# Designing an antibody Fv against a GrpB family protein

The target, a GrpB family protein from Bacilli: MRYLELINYQDSWPTEFDKTAKEIKVIFGDTASRIHHIGSTSIPGMMAKPTIDVLIEVQDISYVDALNTKMEVAGYIPRGENGIEGRRFFIKEEQQKRTHHVHVFQSGSDEINKHLAFRDYLIAFPNEAARYKQFKKDYIKGSSQDVAVYQQSKHNLVSELTENALKWRKSNE

The starting binder, with heavy (HC) and light (LC) variable domains: VH: QVQLVQSGAEVRKPGASVKVSCKASGDTKKSLFLSWVRQAPGQGLEWMGSIFTALNAVAYAQKFQGRVTITADESTSTAYMELSSLRSEDTAIYYCARLRSRTLTLVSWGKGTLVTVSS VL: DIQMTQSPSTLSASIGDRVTITCRASEGIYDSLAWYQQKPGKAPKLLIYKGSTLHSGAPSRFSGSGSGTDFTLTISSLQPDDFATYYCQQLYTGSKTFGGGTKLEIK

Predicted starting complex, target first:
């Protein structure tokens, strides 16, 4: 990672997602069953890198590679699985800044549930979201002098929040 | 399957506090996601806050921040809502309701607890 | 906090009428909206969630539509059991704001 820019929540992010979702729906058509806004930009009041994370649920992941050319015409770079088995990943950049991440999973994937539970839990419990926001604020103030400690602490916190979110989701299905 | 049984009506003077309970019965082995919602006479519904009992994770409406405390005792499957510095406009029926985590909707409601604040 | 504006505040209608109630959010909330029905002296009941999904056990004459800021609850053919007060609620932010309610009356 070069320069990580974290900014305050922008009221425009839901609208930017809506524009992206409409564009994706034209490209994917009936292949996409659902299109979700995920990640930190989907959580009101959360600090985030200004990169819109989109999760697309598809009926059959094997059909997505045939859409790569259409995605490229729309400015997205296909990255295949990019480290997560069963995912299709696309990125979009403008002026050398990452603007979009698009994650595609087959319906029923546990990855869909993890992303949605994380988002929904932090929306439902601002005190839990505040733990994550405070971690980001501390990073900006230069409390990350030890890069290895920072990275481990981020991983631990995100893992804990995800476990809490999944427990909450399962307990009240 | 889960039934919510609320404590009985309360009368308080301005400046006092009140603590309303909400006991879950039936299939109670699971932790609960509960909200408190109030309704003044002839008025609409007003969300006060929520709790996920297993983690003591709480959320409060900004209007009530600093006056409301929501807690739970998981050993008795009981949640509590305490409202302090009572005013006459706090006279209302106070409901507890169970939320579904996937939809964030209030799917099971208690009968409500009338709290009357009068001099 | 997101403000939820319901209209009308009171609506008179006859059995068999098609009834429409609206709810407007002060900001975009995607489809994160629920509708509740409340009869006098009773706790509310869930009718619709995610803007348009009918809750299990709610009558099929109820439907919801809309996304973003503008939402509609429709009763296709009004029945005697439908005279009640209806509330929308946004579920997008942690504040979970209700609309002011719409009282549906006979006539």
């Amino acid at each position: 990672m070069r320069y990580l820019e974290l900014i305050n929540y922008q009221d425009s992010w839901p609208t930017e997602f809506d524009k992206t979702a409409k564009e994706i729906k034209v490209i994917f058509g009936d292949t996409a069953s659902r299109i979700h806004h995920i990640g930190s930009t989907s959580i009101p009041g959360m600090m985030a890198k200004p990169t819109i994370d989109v999760l697309i649920e598809v009926q059959d992941i094997s059909y997505v590679d045939a859409l790569n050319t259409k995605m490229e015409v729309a400015g997205y770079i296909p990255r295949g699985e990019n480290g997560i088995e069963g995912r299709r990943f696309f990125i979009k950049e403008e002026q050398q800044k990452r603007t979009h991440h698009v994650h595609v999973f087959q319906s029923g994937s546990d990855e869909i549930n993890k992303h949605l539970a994380f988002r929904d839990y932090l929306i439902a419990f601002p005190n839990e979201a505040a733990r994550y926001k405070q971690f980001k604020k501390d990073y900006i103030k230069g409390s990350s002098q030890d890069v290895a400690v920072y990275q481990q602490s981020k991983h631990n916190l995100v893992s804990e929040l995800t476990e809490n979110a999944l427990k909450w989701r399962k307990s009240n299905e | 399957q889960v039934q919510l049984v609320q404590s009985g009506a309360e009368v308080r003077k301005p400046g006092a506090s009140v603590k309303v309970s909400c006991k879950a019965s039936g299939d109670t082995k699971k932790s609960l996601f509960l909200s408190w919602v109030r309704q003044a006479p002839g008025q609409g519904l007003e969300w006060m806050g929520s709790i996920f009992t297993a983690l003591n994770a709480v959320a409060y409406a900004q209007k009530f921040q600093g006056r409301v405390t929501i807690t739970a005792d998981e050993s008795t499957s009981t949640a509590y809502m305490e409202l302090s510095s009572l005013r006459s406009e706090d006279t209302a029926i106070y409901y507890c309701a169970r939320l579904r985590s996937r939809t964030l909707t209030l799917v099971s409601w208690g009968k409500g607890t009338l709290v009357t604040v009068s001099s | 906090d997101i403000q939820m504006t319901q209209s009308p505040s009171t609506l008179s209608a006859s059995i068999g009428d098609r009834v429409t109630i609206t709810c407007r959010a002060s900001e975009g909330i995607y489809d994160s909206l629920a509708w509740y029905q409340q009869k006098p002296g009773k706790a509310p009941k869930l009718l619709i969630y995610k803007g348009s999904t009918l809750h299990s056990g709610a009558p099929s004459r109820f439907s919801g539509s809309g996304s973003g800021t503008d939402f509609t609850l429709t009763i296709s053919s009004l029945q005697p059991d439908d005279f009640a007060t209806y509330y929308c609620q946004q579920l997008y932010t942690g504040s979970k704001t209700f609309g002011g309610g719409t009282k549906l009356e006979i006539k």

The site is largely helical. The HC covers target residues Asn164 to Glu173 and nearby Phe125, while the LC reaches Pro14, His37 and Pro44. Binder residues carry HC or LC, and unprefixed residues are the target's. Numbering is sequential along each chain. All structures and outcomes here are computed rather than measured, so real binding may differ.

## The CDR3 loops

Is the starting binder improved by HC Arg98Trp + HC Ser101Trp? It appears not; predicted binding worsens greatly. HC Arg98 only grazes Asn172, but HC Ser101 nestles against Trp168 and hydrogen-bonds to it. The variant has no reliable placement, perhaps because the tryptophans are too bulky. The starting design remains the template, the best design so far and the base for further changes.

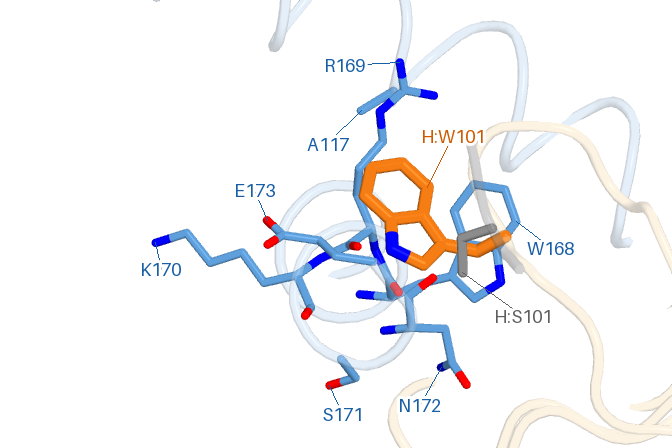
HC Ser101Trp is overlaid on the template's pose near Trp168 and Asn172, with the old side chain gray, the new one orange and target residues blue. These views use one predicted model apiece and draw its polar contacts as dashes; the text follows the consensus of the predictions, so the two can differ.

Does LC Tyr92His + LC Gly94Pro make the binder stickier? No, it is predicted to be about equally sticky. Histidine still rests on Pro44 but loses tyrosine's hydrogen bond to Tyr9. Proline settles against Pro126, which glycine only brushes.

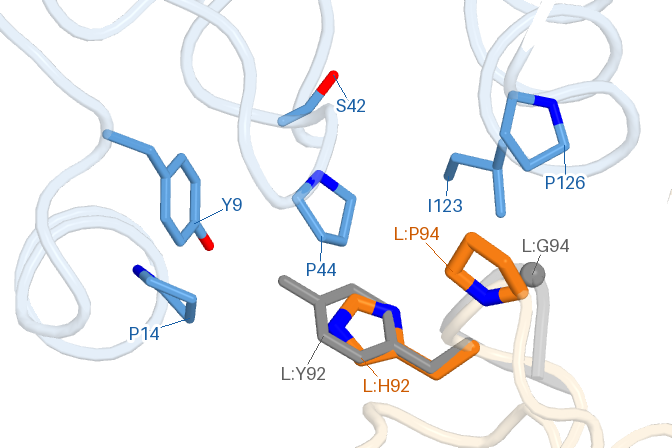
LC Tyr92His + LC Gly94Pro is shown with Tyr9, Pro44 and Pro126.

## CDR-H2

Does the HC Ala54Gly + HC Ala57Val variant enhance binding? Yes, it enhances predicted binding and becomes the template. Glycine's backbone hydrogen-bonds to Lys167, which alanine hardly reaches, and HC Leu55 now meets that lysine too. Valine keeps the Phe125 contact and adds Glu128. A more flexible loop and fuller packing may both contribute.

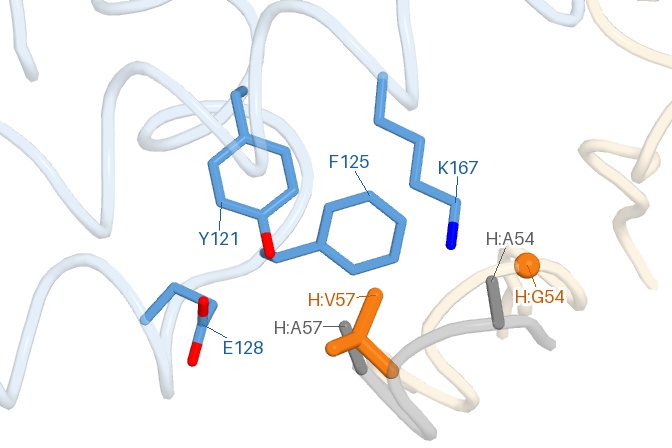
HC Ala54Gly + HC Ala57Val is shown with Phe125, Glu128 and Lys167.

Is the binder improved by HC Phe52Arg + HC Gly54Ser + LC Tyr30His? It appears not; modelled binding is far worse. In the template, HC Phe52 lies against Phe125, Lys167, Trp168 and Ser171, HC Gly54 bonds to Lys167, and LC Tyr30 contacts Pro14 and His37. No dependable complex emerges. Arginine plausibly suits this aromatic patch beside a lysine poorly, though its effect is not isolated.

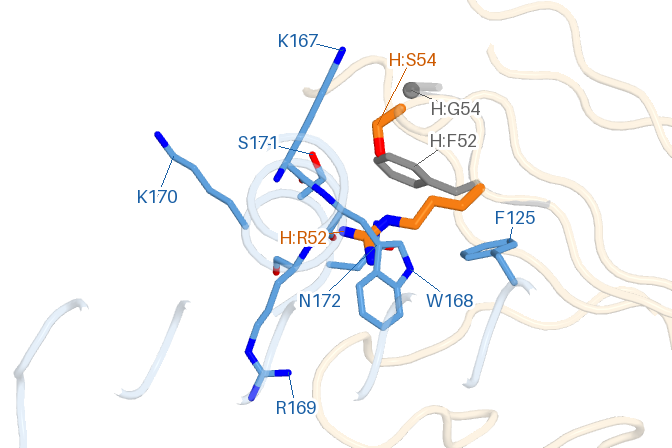
HC Phe52Arg + HC Gly54Ser is overlaid on the template's pose near Phe125, Lys167 and Trp168.

## The CDR1 loops and their neighbors

Does HC Leu32His + LC Glu27Tyr make the binder stickier? No, about equally sticky, by prediction. Histidine skims Asn172 as leucine does. Tyrosine removes a negative charge near Asp11 but finds no lasting contact.

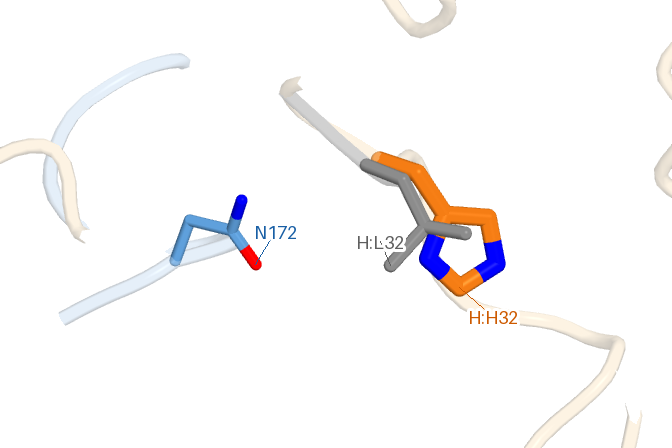
HC Leu32His is shown beside Asn172.

Does HC Ser31Leu + HC Ser101Asp enhance binding? No, it sharply reduces predicted binding. HC Ser31 is peripheral, whereas HC Ser101 hydrogen-bonds to Trp168 and Asn172. The variant cannot be placed with confidence, possibly because burying a charge against tryptophan is costly.

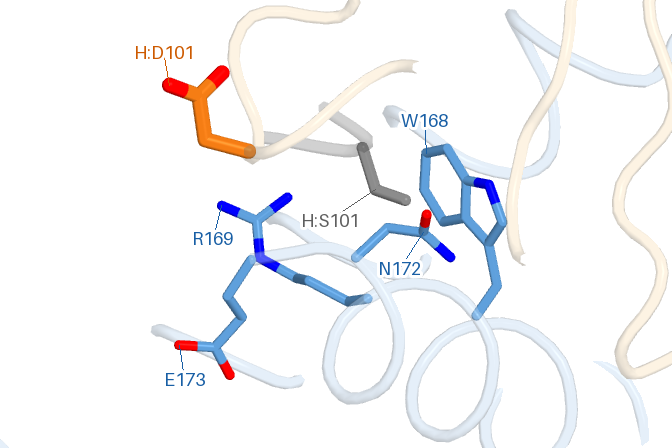
HC Ser101Asp is overlaid on the template's pose near Trp168, Arg169 and Asn172.

Is the binder improved by HC Ser31Asn + HC Val58Thr? It appears not; predicted binding hardly changes. Asparagine turns a faint Ser171 contact into packing and a backbone hydrogen bond, while threonine, like valine, grazes Phe125 and Asn127. HC Phe33 and HC Ser101 lose some contact with Asn172, which may offset the gain.

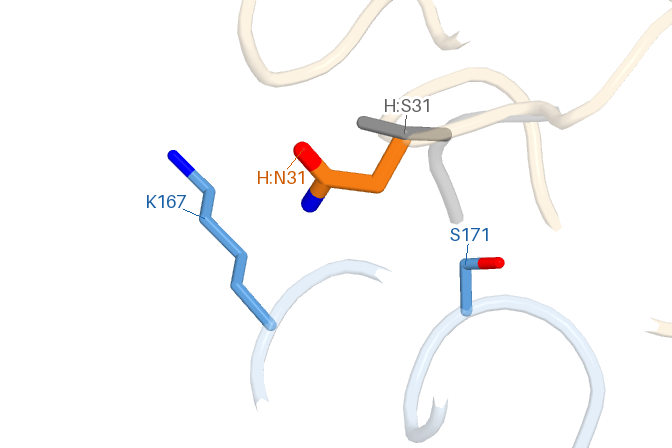
HC Ser31Asn is shown with Lys167 and Ser171.

Does HC Lys29Pro + HC Arg100Asn + LC Ser32Tyr make the binder stickier? Yes, it is predicted to be stickier and becomes the template. Where serine has no steady partner, tyrosine hydrogen-bonds to Arg119 and Asp120 and lies against Asp120 and Ile123. Its long, hydroxyl-tipped side chain seems to bridge a gap. Asparagine bonds to Asn172, which arginine only brushes, and proline lightly meets Ser171 and Glu173. No change can take sole credit.

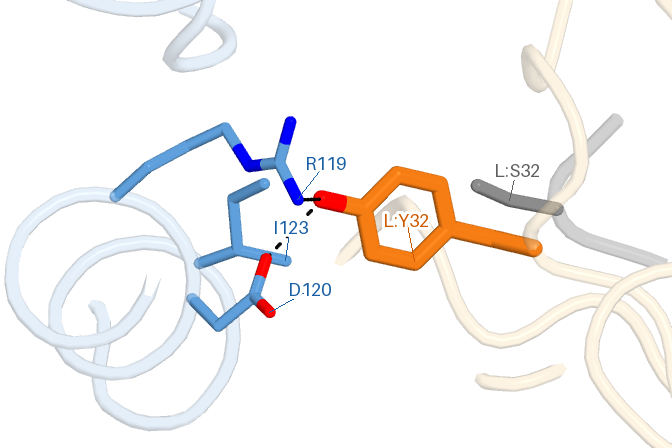
LC Ser32Tyr is shown with Arg119, Asp120 and Ile123.

## Around Trp168 and Arg169

Does HC Phe52Leu + HC Arg102Phe enhance binding? No, it reduces computed binding. Leucine holds Phe125 and Trp168 but lets go of Lys167 and Ser171, and HC Gly54 loses its hydrogen bond. The new phenylalanine keeps the Arg169 contact, trading arginine's bond to Asn113 for packing against Asn172.

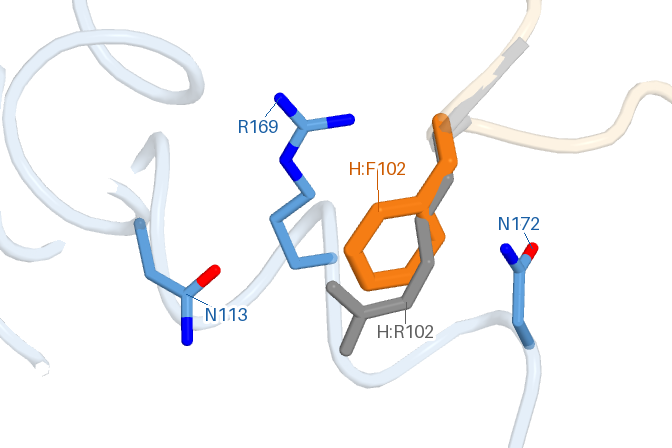
HC Arg102Phe is shown with Asn113, Arg169 and Asn172.

Is the binder improved by HC Phe52Val + HC Ala59Met? It appears not; expected binding falls steeply, and the binder's position becomes uncertain. Valine is probably too small to span Phe125, Lys167 and Trp168 as the ring does. Methionine might also crowd the Ala124 to Pro126 stretch that alanine skims.

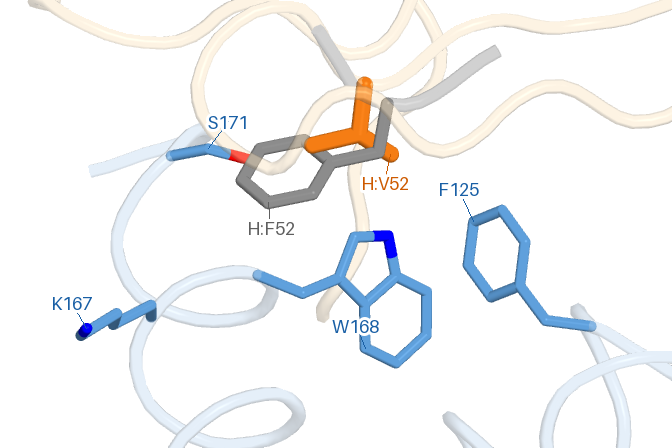
HC Phe52Val is shown with Phe125, Lys167, Trp168 and Ser171.

Does HC Phe33Ile + HC Phe52Leu + LC Leu91Lys make the binder stickier? No, it is predicted to be far less sticky, with no trustworthy placement. Both phenylalanines press against Phe125 and Trp168, so replacing them likely dismantles an aromatic cluster. Lysine also brings a charge where leucine brushes nonpolar Ile123.

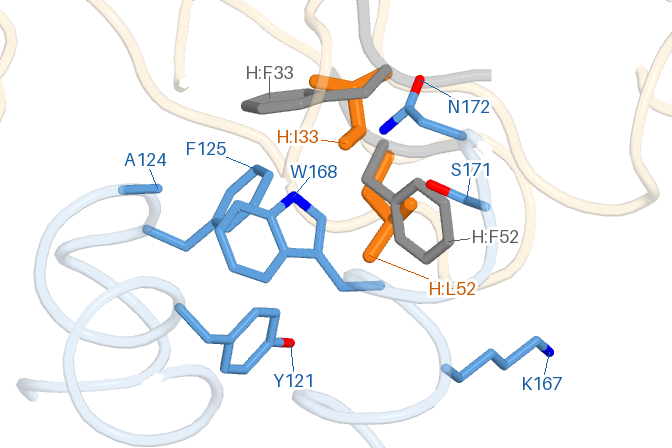
HC Phe33Ile + HC Phe52Leu is shown with Phe125 and Trp168.

Does HC Ser101Ala + LC Ser52Thr enhance binding? No, modelled binding is essentially unaltered. Alanine gives up serine's side-chain hydrogen bonds but sits against Trp168 and Arg169 and keeps a backbone bond to Asn172, suggesting the hydroxyl is dispensable. HC Arg102 loses its Asn113 bond, and neither residue at LC 52 engages the target.

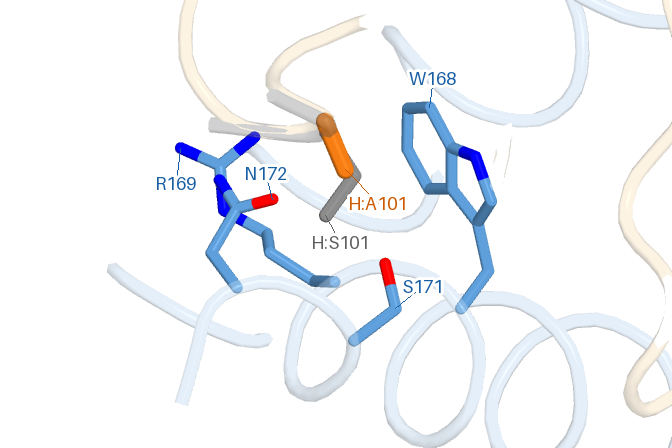
HC Ser101Ala is shown with Trp168, Arg169 and Asn172.

Is the binder improved by HC Val57Met + HC Ser101Val + HC Arg102Tyr? It appears not; the prediction stays about level. Methionine retains the Phe125 and Glu128 contacts, and the new valine keeps serine's backbone bonds while packing against Trp168, Arg169 and Asn172. Tyrosine rests on Arg169 and Asn172 without arginine's Asn113 bond, and HC Leu55 leaves Tyr121.

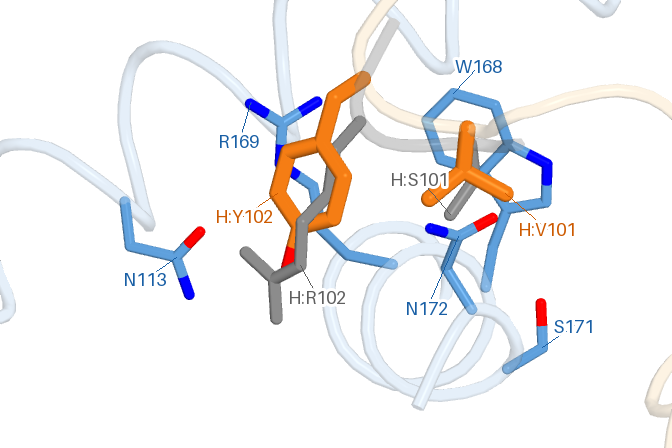
HC Ser101Val + HC Arg102Tyr is shown with Asn113, Trp168, Arg169 and Asn172.

## The flanks of the site and CDR-H3

Does HC Pro29Arg + HC Ser31His + HC Ala59Leu make the binder stickier? No, it is expected to be much less sticky, and no reliable complex forms in the prediction. HC Pro29 and HC Ser31 only graze Ser171, as HC Ala59 does Ala124 to Pro126. Such faint contacts explain little, although each replacement is larger and may lack room.

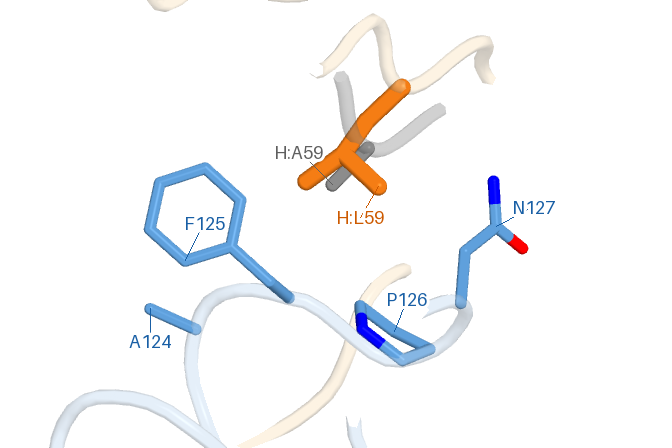
HC Ala59Leu is shown with Ala124, Phe125 and Pro126.

Does HC Gly54Ile + LC Tyr92Ile enhance binding? No, it greatly reduces predicted binding. HC Ile54 touches Lys167 but lacks glycine's backbone hydrogen bond. LC Ile92 keeps Pro44 but loses tyrosine's Ile123 contact and bond to the Ser42 backbone. Elsewhere, HC Arg102 releases Asn113 and LC Tyr32 stops packing against Asp120. Branched isoleucine seems to offer neither glycine's flexibility nor tyrosine's reach.

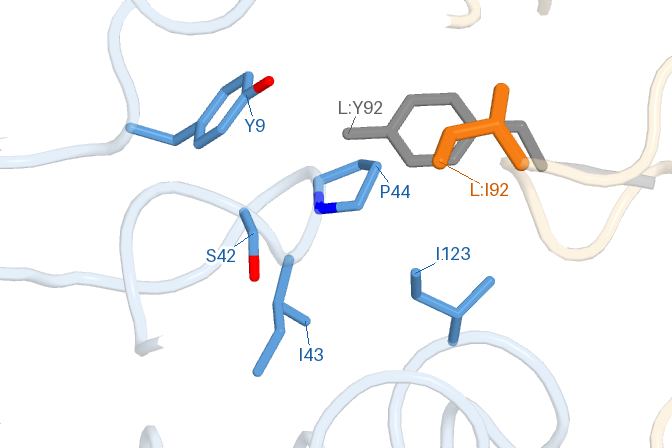
LC Tyr92Ile is shown with Ser42, Pro44 and Ile123.

Is the binder improved by HC Arg102Tyr + HC Leu106Ala? It appears so; predicted binding improves, and this becomes the template. Tyrosine packs against Arg169 and Asn172 and removes a positive charge beside Arg169, though the Asn113 bond and HC Leu55's Tyr121 contact go. The same tyrosine brings no net gain in its earlier combination, so HC Ala106 may help indirectly, despite making no steady contact, like leucine before it.

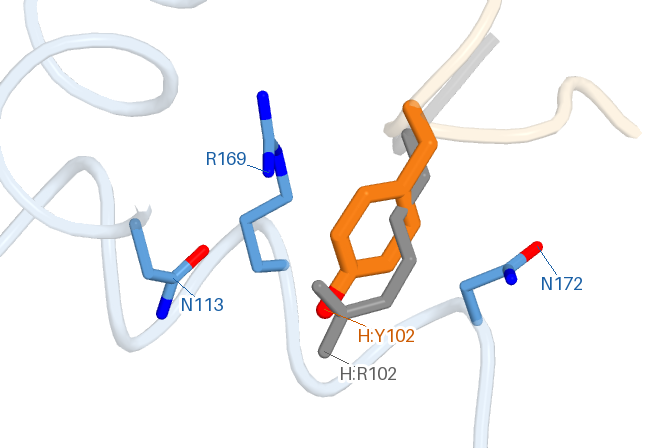
HC Arg102Tyr is shown with Asn113, Arg169 and Asn172.

Does HC Pro29Val + HC Leu55Asp + HC Leu104Ala make the binder stickier? No, it is computed to be less sticky. Aspartate forms a salt bridge with Lys167 but loses leucine's Asn164 contact. Alanine no longer reaches Trp168, and valine loses proline's faint contacts. The lost packing apparently outweighs both the salt bridge and a new bond from HC Lys30 to the Glu173 backbone.

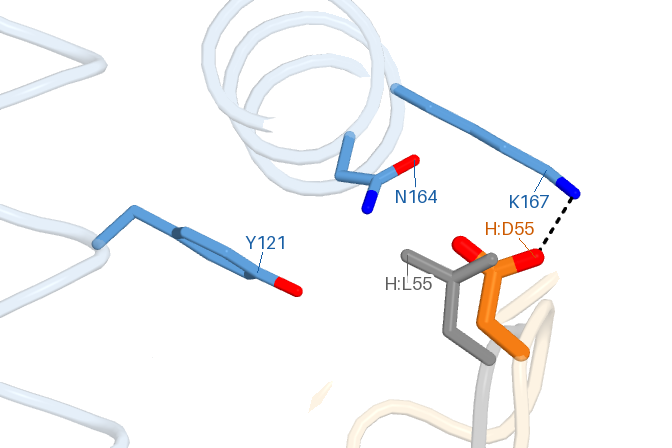
HC Leu55Asp is shown with Tyr121, Asn164 and Lys167.

## The whole interface

The best design carries HC Lys29Pro + HC Ala54Gly + HC Ala57Val + HC Arg100Asn + HC Arg102Tyr + HC Leu106Ala + LC Ser32Tyr. Its interface is confidently modelled, and it is predicted to bind far better than the start.

Its sequence: VH: QVQLVQSGAEVRKPGASVKVSCKASGDTPKSLFLSWVRQAPGQGLEWMGSIFTGLNVVAYAQKFQGRVTITADESTSTAYMELSSLRSEDTAIYYCARLNSYTLTAVSWGKGTLVTVSS VL: DIQMTQSPSTLSASIGDRVTITCRASEGIYDYLAWYQQKPGKAPKLLIYKGSTLHSGAPSRFSGSGSGTDFTLTISSLQPDDFATYYCQQLYTGSKTFGGGTKLEIK

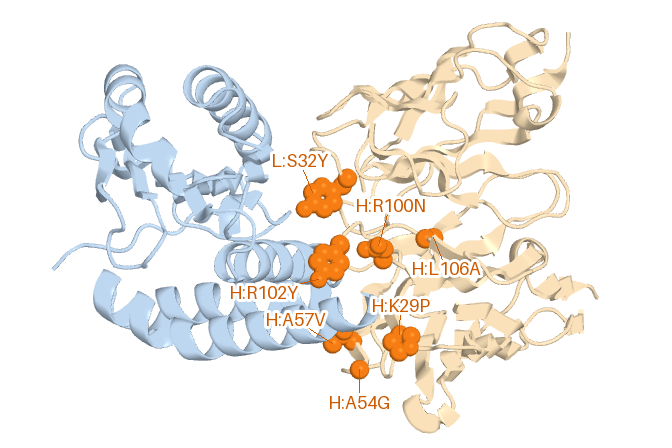
The final complex shows the target in pale blue, the binder in pale orange and side chains that differ from the start as orange spheres.

What does this target want from a binder? Since every variant combines changes, preferences at single positions are inferences. The predictions favor an aromatic core of HC Phe33 and HC Phe52 against Phe125 and Trp168, supported by nonpolar HC Leu55, HC Val57 and HC Leu104. Around it, they favor glycine at HC 54 for a backbone bond to Lys167, asparagine at HC 100 for Asn172, and uncharged tyrosine at HC 102 beside Arg169. Tyrosines at LC 30, LC 32 and LC 92 supply both packing and hydrogen bonds.

HC 101 appears to need something compact and neutral: serine, alanine and valine are tolerated, while variants with tryptophan or aspartate fare badly. The predictions also argue against replacing HC Phe52, enlarging HC 54 or HC 59, and giving up leucine packing for a salt bridge.